Researcher: The target is the HicB-like antitoxin of toxin-antitoxin system domain-containing protein from Microvirga aerophila, possibly one domain of it: METIRLIVEKITLGEETAARVWSPDCSGLGIIAKSHEEAVTLANRAVADLRKSRGQDRPYETVVLRSTSDLSRRRRPGPQPLHR

The starting antibody Fv, with heavy (H:) and light (L:) chains each numbered sequentially, is: VH: EVQLVESGGGLVQPGGSLRLSCAASGFTISSYAIHWVRQAPGKGLEWVASISLRSGSTSYADSVKGRFTISADTSKNTAYLQMNSLRAEDTAVYYCARGHPSSYSANFHYSYMAYWGQGTLVTVSS VL: DIQMTQSPSSLSASVGDRVTITCRASQSIGYNLAWYQQKPGKAPKLLIYSADLRESGVPSRFSGSRSGTDFTLTISSLQPEDFATYYCQQSYIPSRTITFGQGTKVEIK

Predicted complex (target, then binder):
């Protein structure tokens, strides 16, 4: 079972909160949405589309990881190395 | 407030050319996909062309490939549709539309057309 | 190319009716389906994106659903301002094409 990590970051756009999702396990994934819930929904759908377009048909699951919230932080964390 | 204004429509003979403009305000087109969609009188919507300014890629409906060219000038925040070798079946109202901001990807854009202009009429007749 | 078959082509309904419009994709498109409303002389307005997500400002009586390659727009209680033509649109990104259904005109009974 392959695991696709969805890194969800709380961000601020102007005076509104929003969510950003990326993945170290799914190249090219990038979502900005109005809420955490919407961002995860769209990200799961995008992962399925990206994997299908790339011929990646092995079973997988997605795991949502939240960035630790820091009121002053808006930077995207870098990808972590994968070890097998 | 996001706004798109089409211009350049008019009457042209078969075989002629027109260039349509889509002037954008309230956002910078360099971060989005811009689409042209047409609607013949009394008919449904037909996608014509798209440009993703983030990736630089373009795509066209088969009915217009080789005759139409989509482009943009980011310094004028304006997209264009160059229409050559016009035919009677190209007669339509032409809309430009902006893609929805959700679901950005370097390799994929969800092409939901959240903002539309009011259209410009192109009439191709003898 | 991905074809979108929309039905019915027209329907008559009364205020307060539940209205159901369907689209069928010729192949799997996941959730890559939008619904638009268009009134005469006006540009289309996005109602539903990603098959079942409602655009901001769209009344809750509008909903979308998917079952395989079949997609449904439902208006739970039709209002006078809802008499319009409705279009579905696929944007399955790997195909790099965009296709609209042929439209469904909703008229006053």
């Amino acid at each position: 079972m392959e695991t696709i990590r969805l890194i969800v970051e709380k961000i601020t756009l102007g005076e509104e909160t929003a969510a950003r999702v990326w993945s170290p396990d799914c190249s090219g994934l990038g979502i900005i949405a109005k809420s955490h819930e919407e961002a995860v929904t769209l990200a799961n759908r995008a992962v399925a589309d990206l994997r299908k377009s790339r011929g990646q048909d092995r079973p997988y699951e997605t795991v949502v990881l939240r960035s630790t919230s820091d009121l002053s932080r808006r930077r995207r964390p870098g990808p972590q190395p994968l070890h097998r | 407030e996001v706004q798109l204004v089409e211009s350049g429509g008019g009457l042209v003979q078969p075989g002629g050319s027109l260039r349509l403009s889509c002037a954008a305000s309230g956002f910078t087109i360099s971060s989005y996909a811009i689409h042209w969609v047409r609607q013949a009188p009394g008919k449904g919507l037909e996608w014509v062309a798209s440009i993703s300014l983030r990736s630089g890629s373009t795509s066209y409906a088969d009915s217009v490939k080789g005759r139409f060219t989509i482009s943009a000038d980011t310094s004028k925040n304006t997209a264009y549709l160059q229409m050559n070798s016009l035919r009677a079946e190209d007669t339509a109202v032409y809309y430009c539309a902006r893609g929805h901001p959700s679901s950005y990807s370097a390799n994929f854009h969800y092409s939901y057309m959240a903002y539309w202009g009011q259209g410009t009429l192109v009439t191709v007749s003898s | 190319d991905i074809q979108m078959t929309q039905s019915p082509s027209s329907l008559s309904a009364s205020v307060g009716d539940r209205v159901t419009i369907t689209c069928r994709a010729s192949q799997s498109i996941g959730y890559n389906l939008a619904w638009y409303q268009q009134k005469p002389g006006k540009a289309p307005k996005l109602l539903i994106y990603s098959a079942d997500l409602r655009e901001s400002g769209v009344p809750s009586r509008f909903s979308g659903s998917r079952s395989g390659t079949d997609f449904t727009l439902t208006i739970s209680s039709l209002q006078p301002e809802d008499f319009a033509t409705y279009y579905c649109q696929q944007s399955y990104i790997p195909s790099r094409t965009i296709t609209f259904g042929q439209g469904t005109k909703v008229e006053i009974k």

Modeller: Every structure and every conclusion about binding here comes from computational prediction rather than measurement.

Researcher: The first candidate carries L:Y49D. Would that impair recognition of the target?

Modeller: Yes, severely, according to the prediction. In the starting design, our reference, this framework tyrosine hydrogen-bonds to the target's E38. With aspartate, no reliable binding pose emerges. The shorter side chain probably cannot make that bond, and it brings negative charge toward a glutamate. The tyrosine stays.

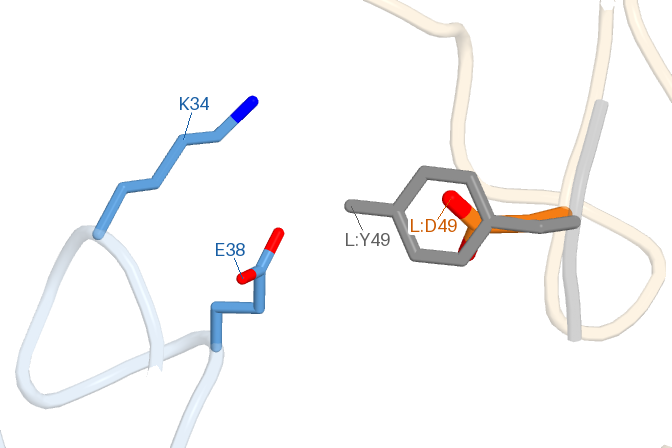
L:Y49D overlaid on the reference pose near K34 and E38, with the old side chain gray, the new one orange and target residues blue, as in all close-ups. Here and below, any dashes link polar atoms that lie close in one sampled model; the text follows the consensus of the predictions, so the two can differ.

Researcher: If L:S50G were built, would it beat the reference?

Modeller: Probably not; it is predicted to fall short. This CDR-L2 serine hydrogen-bonds to the target's R45 through both backbone and side chain, and glycine keeps only the backbone bond. The pose shifts, and L:N32 loses its bond to the target's D49. New heavy-chain contacts with the target's L13 and E16 apparently do not compensate, so serine stays.

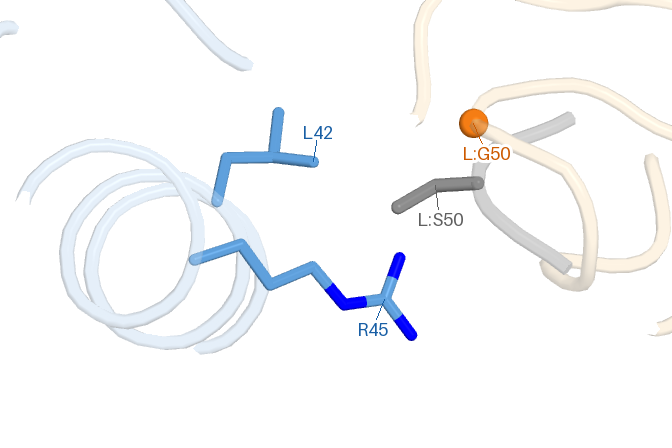
L:S50G beside the target's L42 and R45.

Researcher: Which way does binding move with H:P101L and H:A106G together?

Modeller: Upward in the prediction, making this the new reference. Both lie in CDR-H3. The proline only grazes the target's I32, whereas leucine packs against its L13, a natural hydrophobic pairing. Position H:106 makes no lasting contact either way. Nearby, H:S102 gains packing on the target's A33 and a hydrogen bond to E38, while H:S105 pairs backbone to backbone with G30. The loop seems to settle better, though neither mutation can take the credit alone.

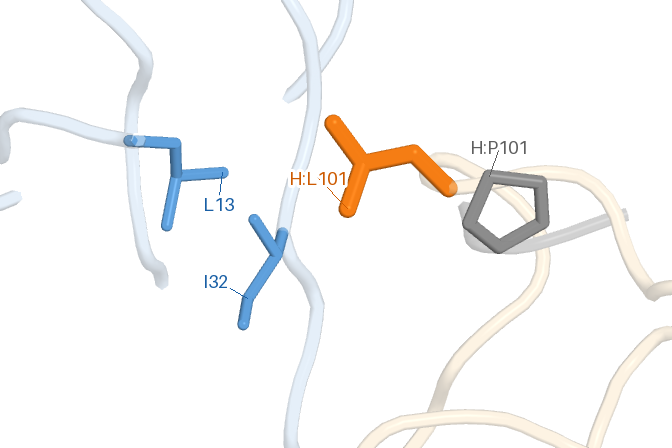
H:P101L with the target's L13 and I32.

Researcher: Suppose I say that H:Y104V with L:N32V impairs recognition. True?

Modeller: True, as modelled, and both are dropped. At H:104, either residue only brushes the target's G30 and I31. In CDR-L1, valine cannot reproduce the hydrogen bond from L:N32 to the target's D49. Packing also disappears between H:S102 and A33, and between L:P94 and the target's S53. The lost bond is a plausible cause, but the mutations are not separated.

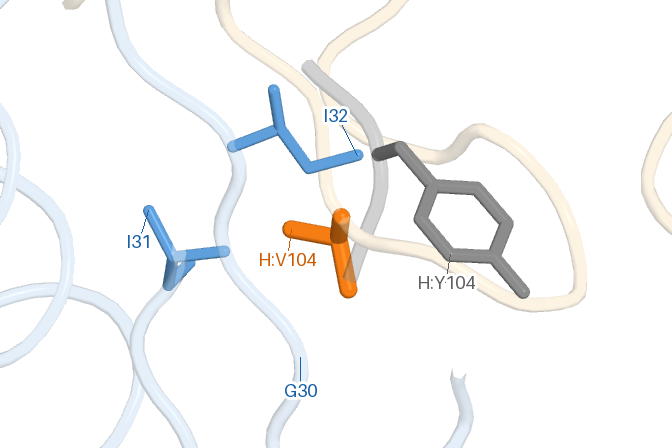
H:Y104V beside the target's G30, I31 and I32.

Researcher: Would a candidate with H:S105I and H:G106F outdo the reference?

Modeller: Probably not; they are predicted to be about even. Isoleucine packs on the target's L50, but the serine's backbone bond to G30 is gone. Phenylalanine, where glycine had no steady contact, makes a backbone bond to the target's G28 and lies against G28, P79 and Q80. Gains and losses may cancel, and the reference is unchanged.

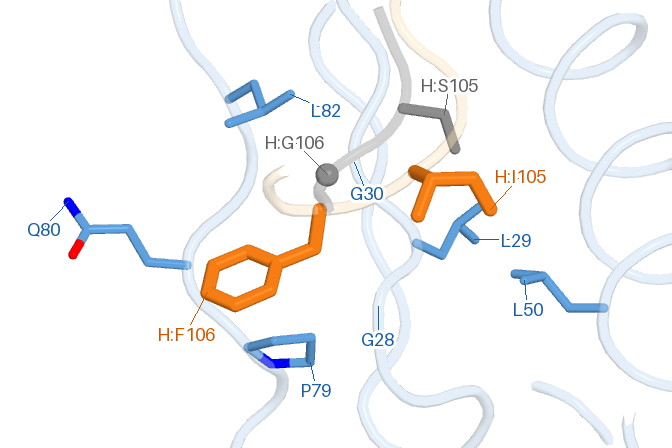
H:S105I and H:G106F with target residues including G28, G30, L50, P79 and Q80.

Researcher: What direction does binding take with L:D52Q?

Modeller: Sharply downward in the prediction, so aspartate stays. In CDR-L2 it forms a salt bridge with the target's R45, and with glutamine the model cannot place the antibody confidently. Glutamine can hydrogen-bond but is neutral, which suggests that the charge matters here.

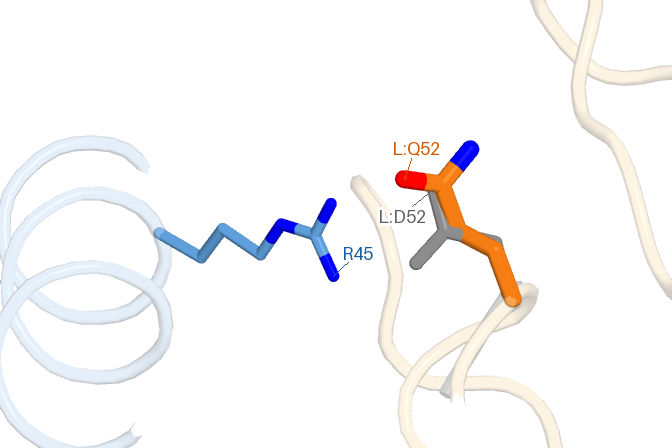
L:D52Q overlaid on the reference pose beside the target's R45.

Researcher: Is it fair to say L:N32D would impair recognition?

Modeller: Yes, the predicted loss is large. Asparagine's amide can donate a hydrogen bond to the target's D49. Aspartate has nearly the same shape but sets one negative charge beside another. That repulsion likely outweighs new packing between H:Y104 and the target's A46, and we keep asparagine.

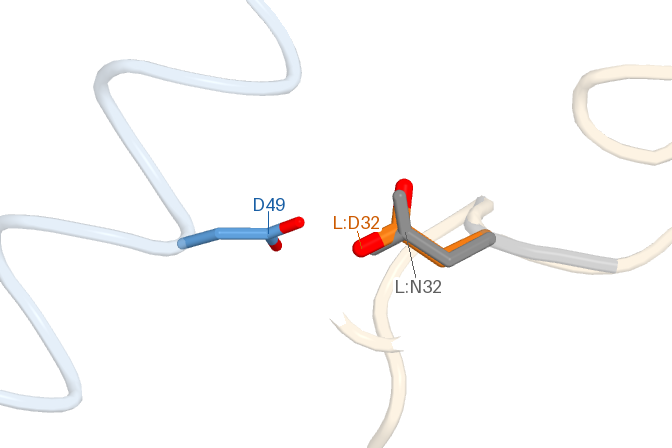
L:N32D near the target's D49, with the old binder overlaid on the new pose.

Researcher: Would L:Y31E bind better than the reference?

Modeller: Probably not; it is expected to fall far short and is dropped. This CDR-L1 tyrosine packs against the target's R45. Glutamate does too, but forms no salt bridge despite the opposite charge. The contacts alone do not explain so large a loss; perhaps the broad aromatic ring supports arginine better.

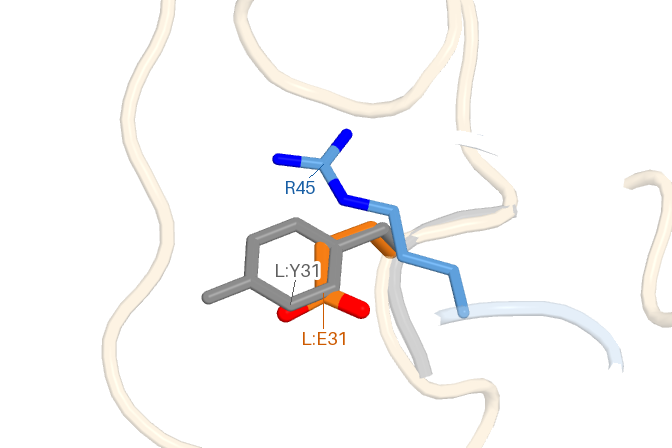
L:Y31E beside the target's R45, with the old binder overlaid on the new pose.

Researcher: And which way does L:Y49R move binding?

Modeller: Steeply downward, as computed. In the current reference, the tyrosine hydrogen-bonds to the target's K34 and E38 and packs on E38. Arginine makes a salt bridge with E38 but puts positive charge close to K34. The pose shifts, and although salt bridges appear elsewhere, the bonds from L:S28 to the target's K52 and from L:N32 to D49 are lost, along with H:S102's packing. A site flanked by opposite charges seems to suit the neutral tyrosine, which stays.

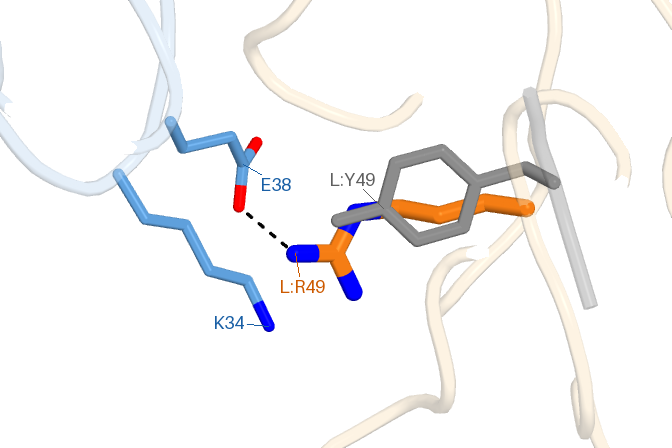
L:Y49R with the target's K34 and E38.

Researcher: Does L:L53R impair recognition?

Modeller: It does in the model, so leucine remains. This CDR-L2 residue makes only glancing contact with the target's E38, L42 and R45. Arginine packs on E38 and T41 and forms a salt bridge with E38, but H:S105 loses its backbone bond to G30. The new charge pair may come at the cost of CDR-H3's fit.

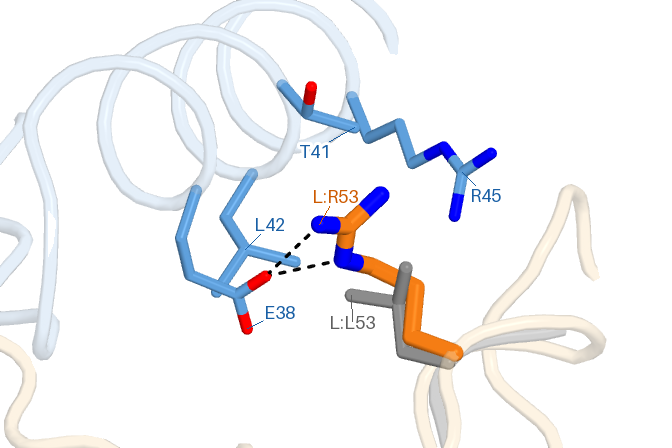
L:L53R among the target's E38, T41, L42 and R45.

Researcher: Assuming L:Y49F and L:S50F were combined, would that beat the reference?

Modeller: Probably not; the prediction is far worse, with no dependable pose, and neither is kept. The pair removes the hydroxyls that bond to the target's K34, E38 and R45, and adds bulk at L:50. This candidate cannot show how the blame divides.

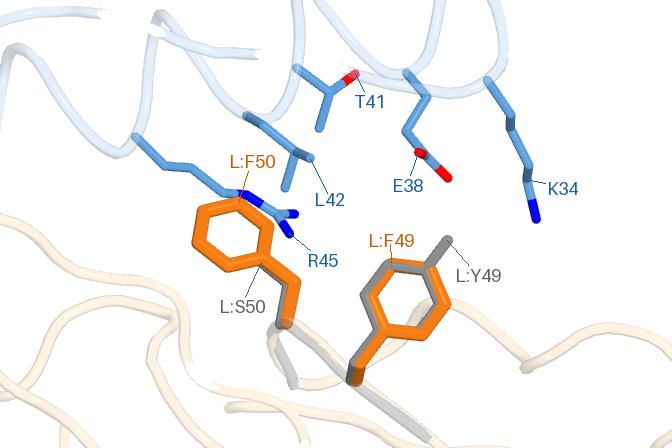
L:Y49F and L:S50F overlaid on the reference pose near the target's K34, E38 and R45.

Researcher: Where does binding go with H:Y110F plus L:Y31L?

Modeller: Far downward in the prediction, and both are discarded. In CDR-H3, H:Y110 just skims the target's I31 and A46, and phenylalanine has no steady contact. The antibody adopts a different pose, with L:L31 against the target's I11, R20 and I32 instead of R45. That fits the idea that the ring at L:31 helps hold the orientation, though H:Y110F may contribute.

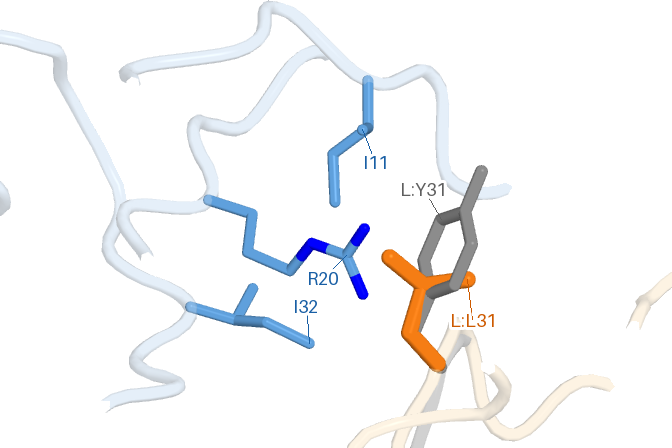
L:Y31L with the target's I11, R20 and I32, the old binder overlaid on the new pose.

Researcher: Would it be true to say H:S103G impairs recognition?

Modeller: No, recognition is predicted to improve, and this becomes the reference. The serine has no stable contact with the target, whereas glycine forms a backbone-to-backbone hydrogen bond with I32, which lies in a target strand. Glycine's flexibility probably lets CDR-H3 line up with that strand, even though H:S102 gives up its packing on A33.

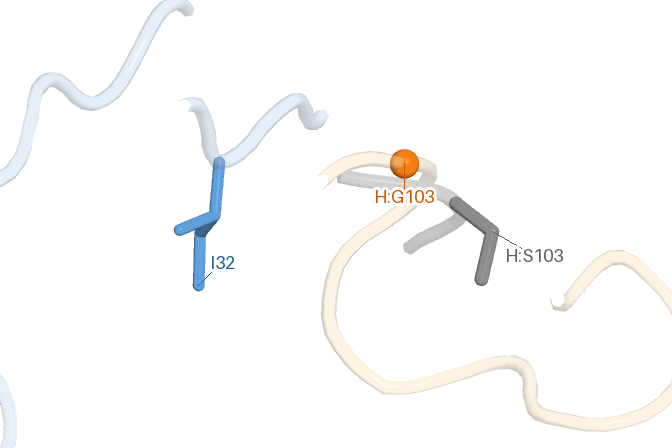
H:S103G beside the target's I32.

Researcher: If L:P94F were built, would it beat that reference?

Modeller: Most likely yes, by the prediction, and it is carried forward. In CDR-L3, proline packs only on the target's S53. Phenylalanine spreads over D49, L50 and S53, plausibly burying more of that helix surface. H:S31 also gains packing on the target's L13, and H:Y104 on its I31.

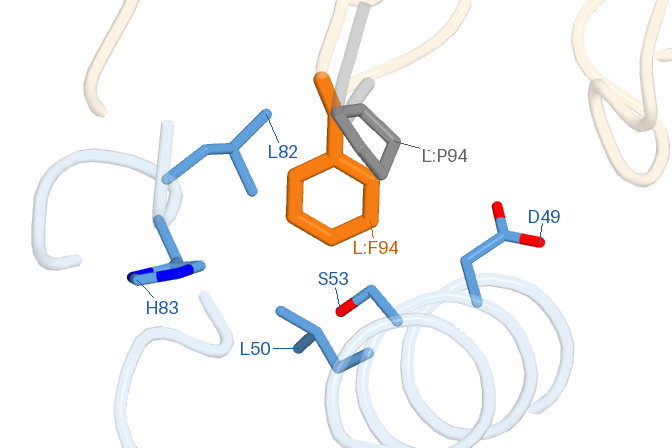
L:P94F with target residues including D49, L50 and S53.

Researcher: In which direction does L:G30R take binding?

Modeller: Strongly downward, as modelled, so glycine stays. This CDR-L1 residue hardly reaches the target's D49, while arginine forms a salt bridge with it. L:L53 gains packing on the target's L42, and H:S31 loses its contact with L13. These changes do not account for the size of the drop; the loop may need glycine's small size or backbone freedom.

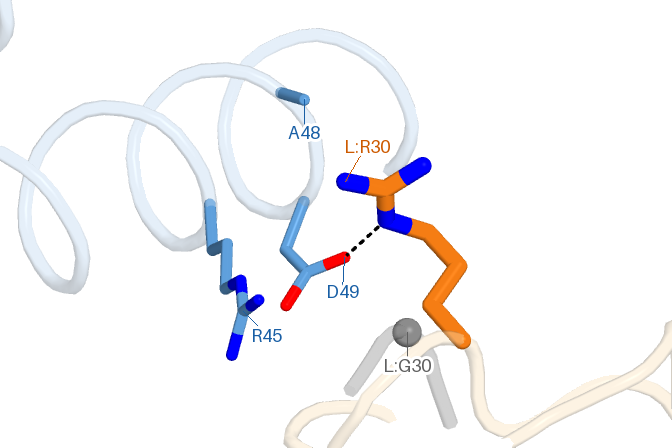
L:G30R near the target's R45, A48 and D49.

Researcher: Would L:Y49F on its own impair recognition?

Modeller: Yes, heavily, in the prediction. Phenylalanine still packs on the target's E38, but the hydrogen bonds to K34 and E38 vanish. A new bond from L:S56 to K34 and packing of L:L53 on L42 do not rescue it. Since only the hydroxyl is removed, that group appears essential, and tyrosine is retained.

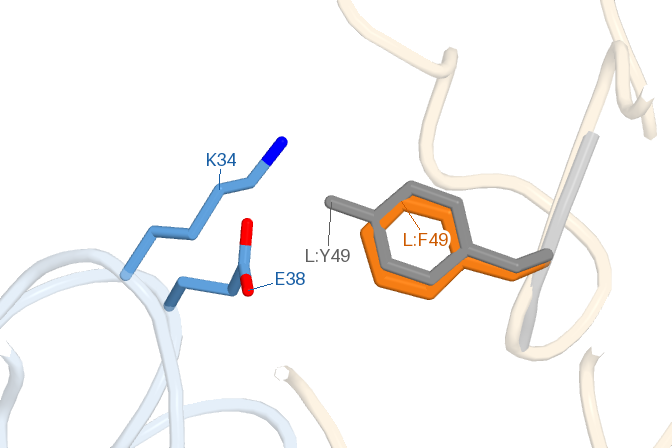
L:Y49F with the target's K34 and E38.

Researcher: Would L:R96A come out ahead of the reference?

Modeller: Probably not; predicted binding is about level. Neither arginine nor alanine at this CDR-L3 position makes a persistent contact with the target, so the side chain seems to contribute little. The reference keeps arginine.

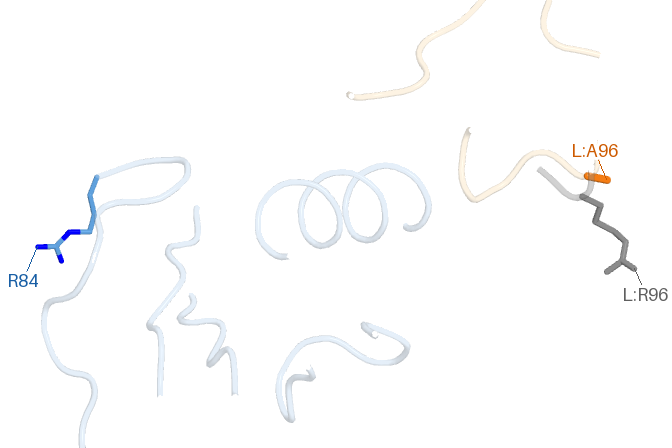
L:R96A with the target's R84.

Researcher: What is the direction of any change with H:S102T?

Modeller: Downward in the prediction, so serine stays. Threonine preserves the hydrogen bond to the target's E38 and adds packing on L42, so the contacts do not explain the loss. Its branched side chain might constrain the loop next to H:G103.

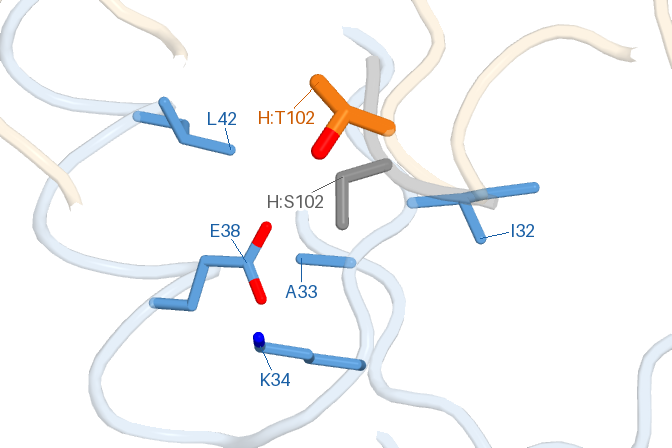
H:S102T with target residues including E38 and L42.

Researcher: Which design is best overall?

Modeller: The one combining H:P101L, H:S103G, H:A106G and L:P94F. It has a confidently modelled interface and is predicted to bind far better than the start. Its sequence is: VH: EVQLVESGGGLVQPGGSLRLSCAASGFTISSYAIHWVRQAPGKGLEWVASISLRSGSTSYADSVKGRFTISADTSKNTAYLQMNSLRAEDTAVYYCARGHLSGYSGNFHYSYMAYWGQGTLVTVSS VL: DIQMTQSPSSLSASVGDRVTITCRASQSIGYNLAWYQQKPGKAPKLLIYSADLRESGVPSRFSGSRSGTDFTLTISSLQPEDFATYYCQQSYIFSRTITFGQGTKVEIK

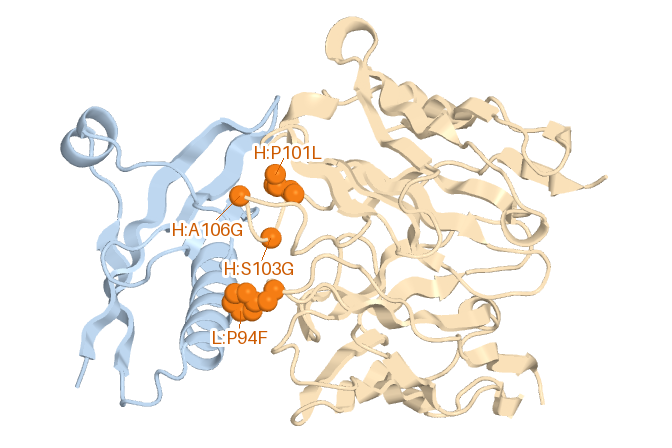
The whole final complex, with the target pale blue, the binder pale orange and side chains that differ from the start as orange spheres.

Researcher: So what does this target want from a binder?

Modeller: The predictions favor a precise polar fit from the light chain. L:Y49 needs its hydroxyl between the target's K34 and E38. The target's R45 is best met by a small hydroxyl residue at L:50, a negative charge at L:52 and an aromatic ring at L:31. Its D49 suits the neutral donor L:N32, and a large aromatic at L:94 covers the helix around L50 and S53.

From CDR-H3, they favor close backbone pairing with the target's strand: H:G103 with I32, and H:S105 with G30. Around that, the best design has a hydrophobic H:L101 against the target's L13, A18, I32 and K34, H:Y104 over L29 through I31, and a small H:S102 bonding to E38.

They argue against stripping the light chain's bonding groups, placing like charges beside the target's K34 or D49, and adding arginine merely to gain a salt bridge. At L:30, L:49 and L:53 the bridge forms, yet predicted binding falls.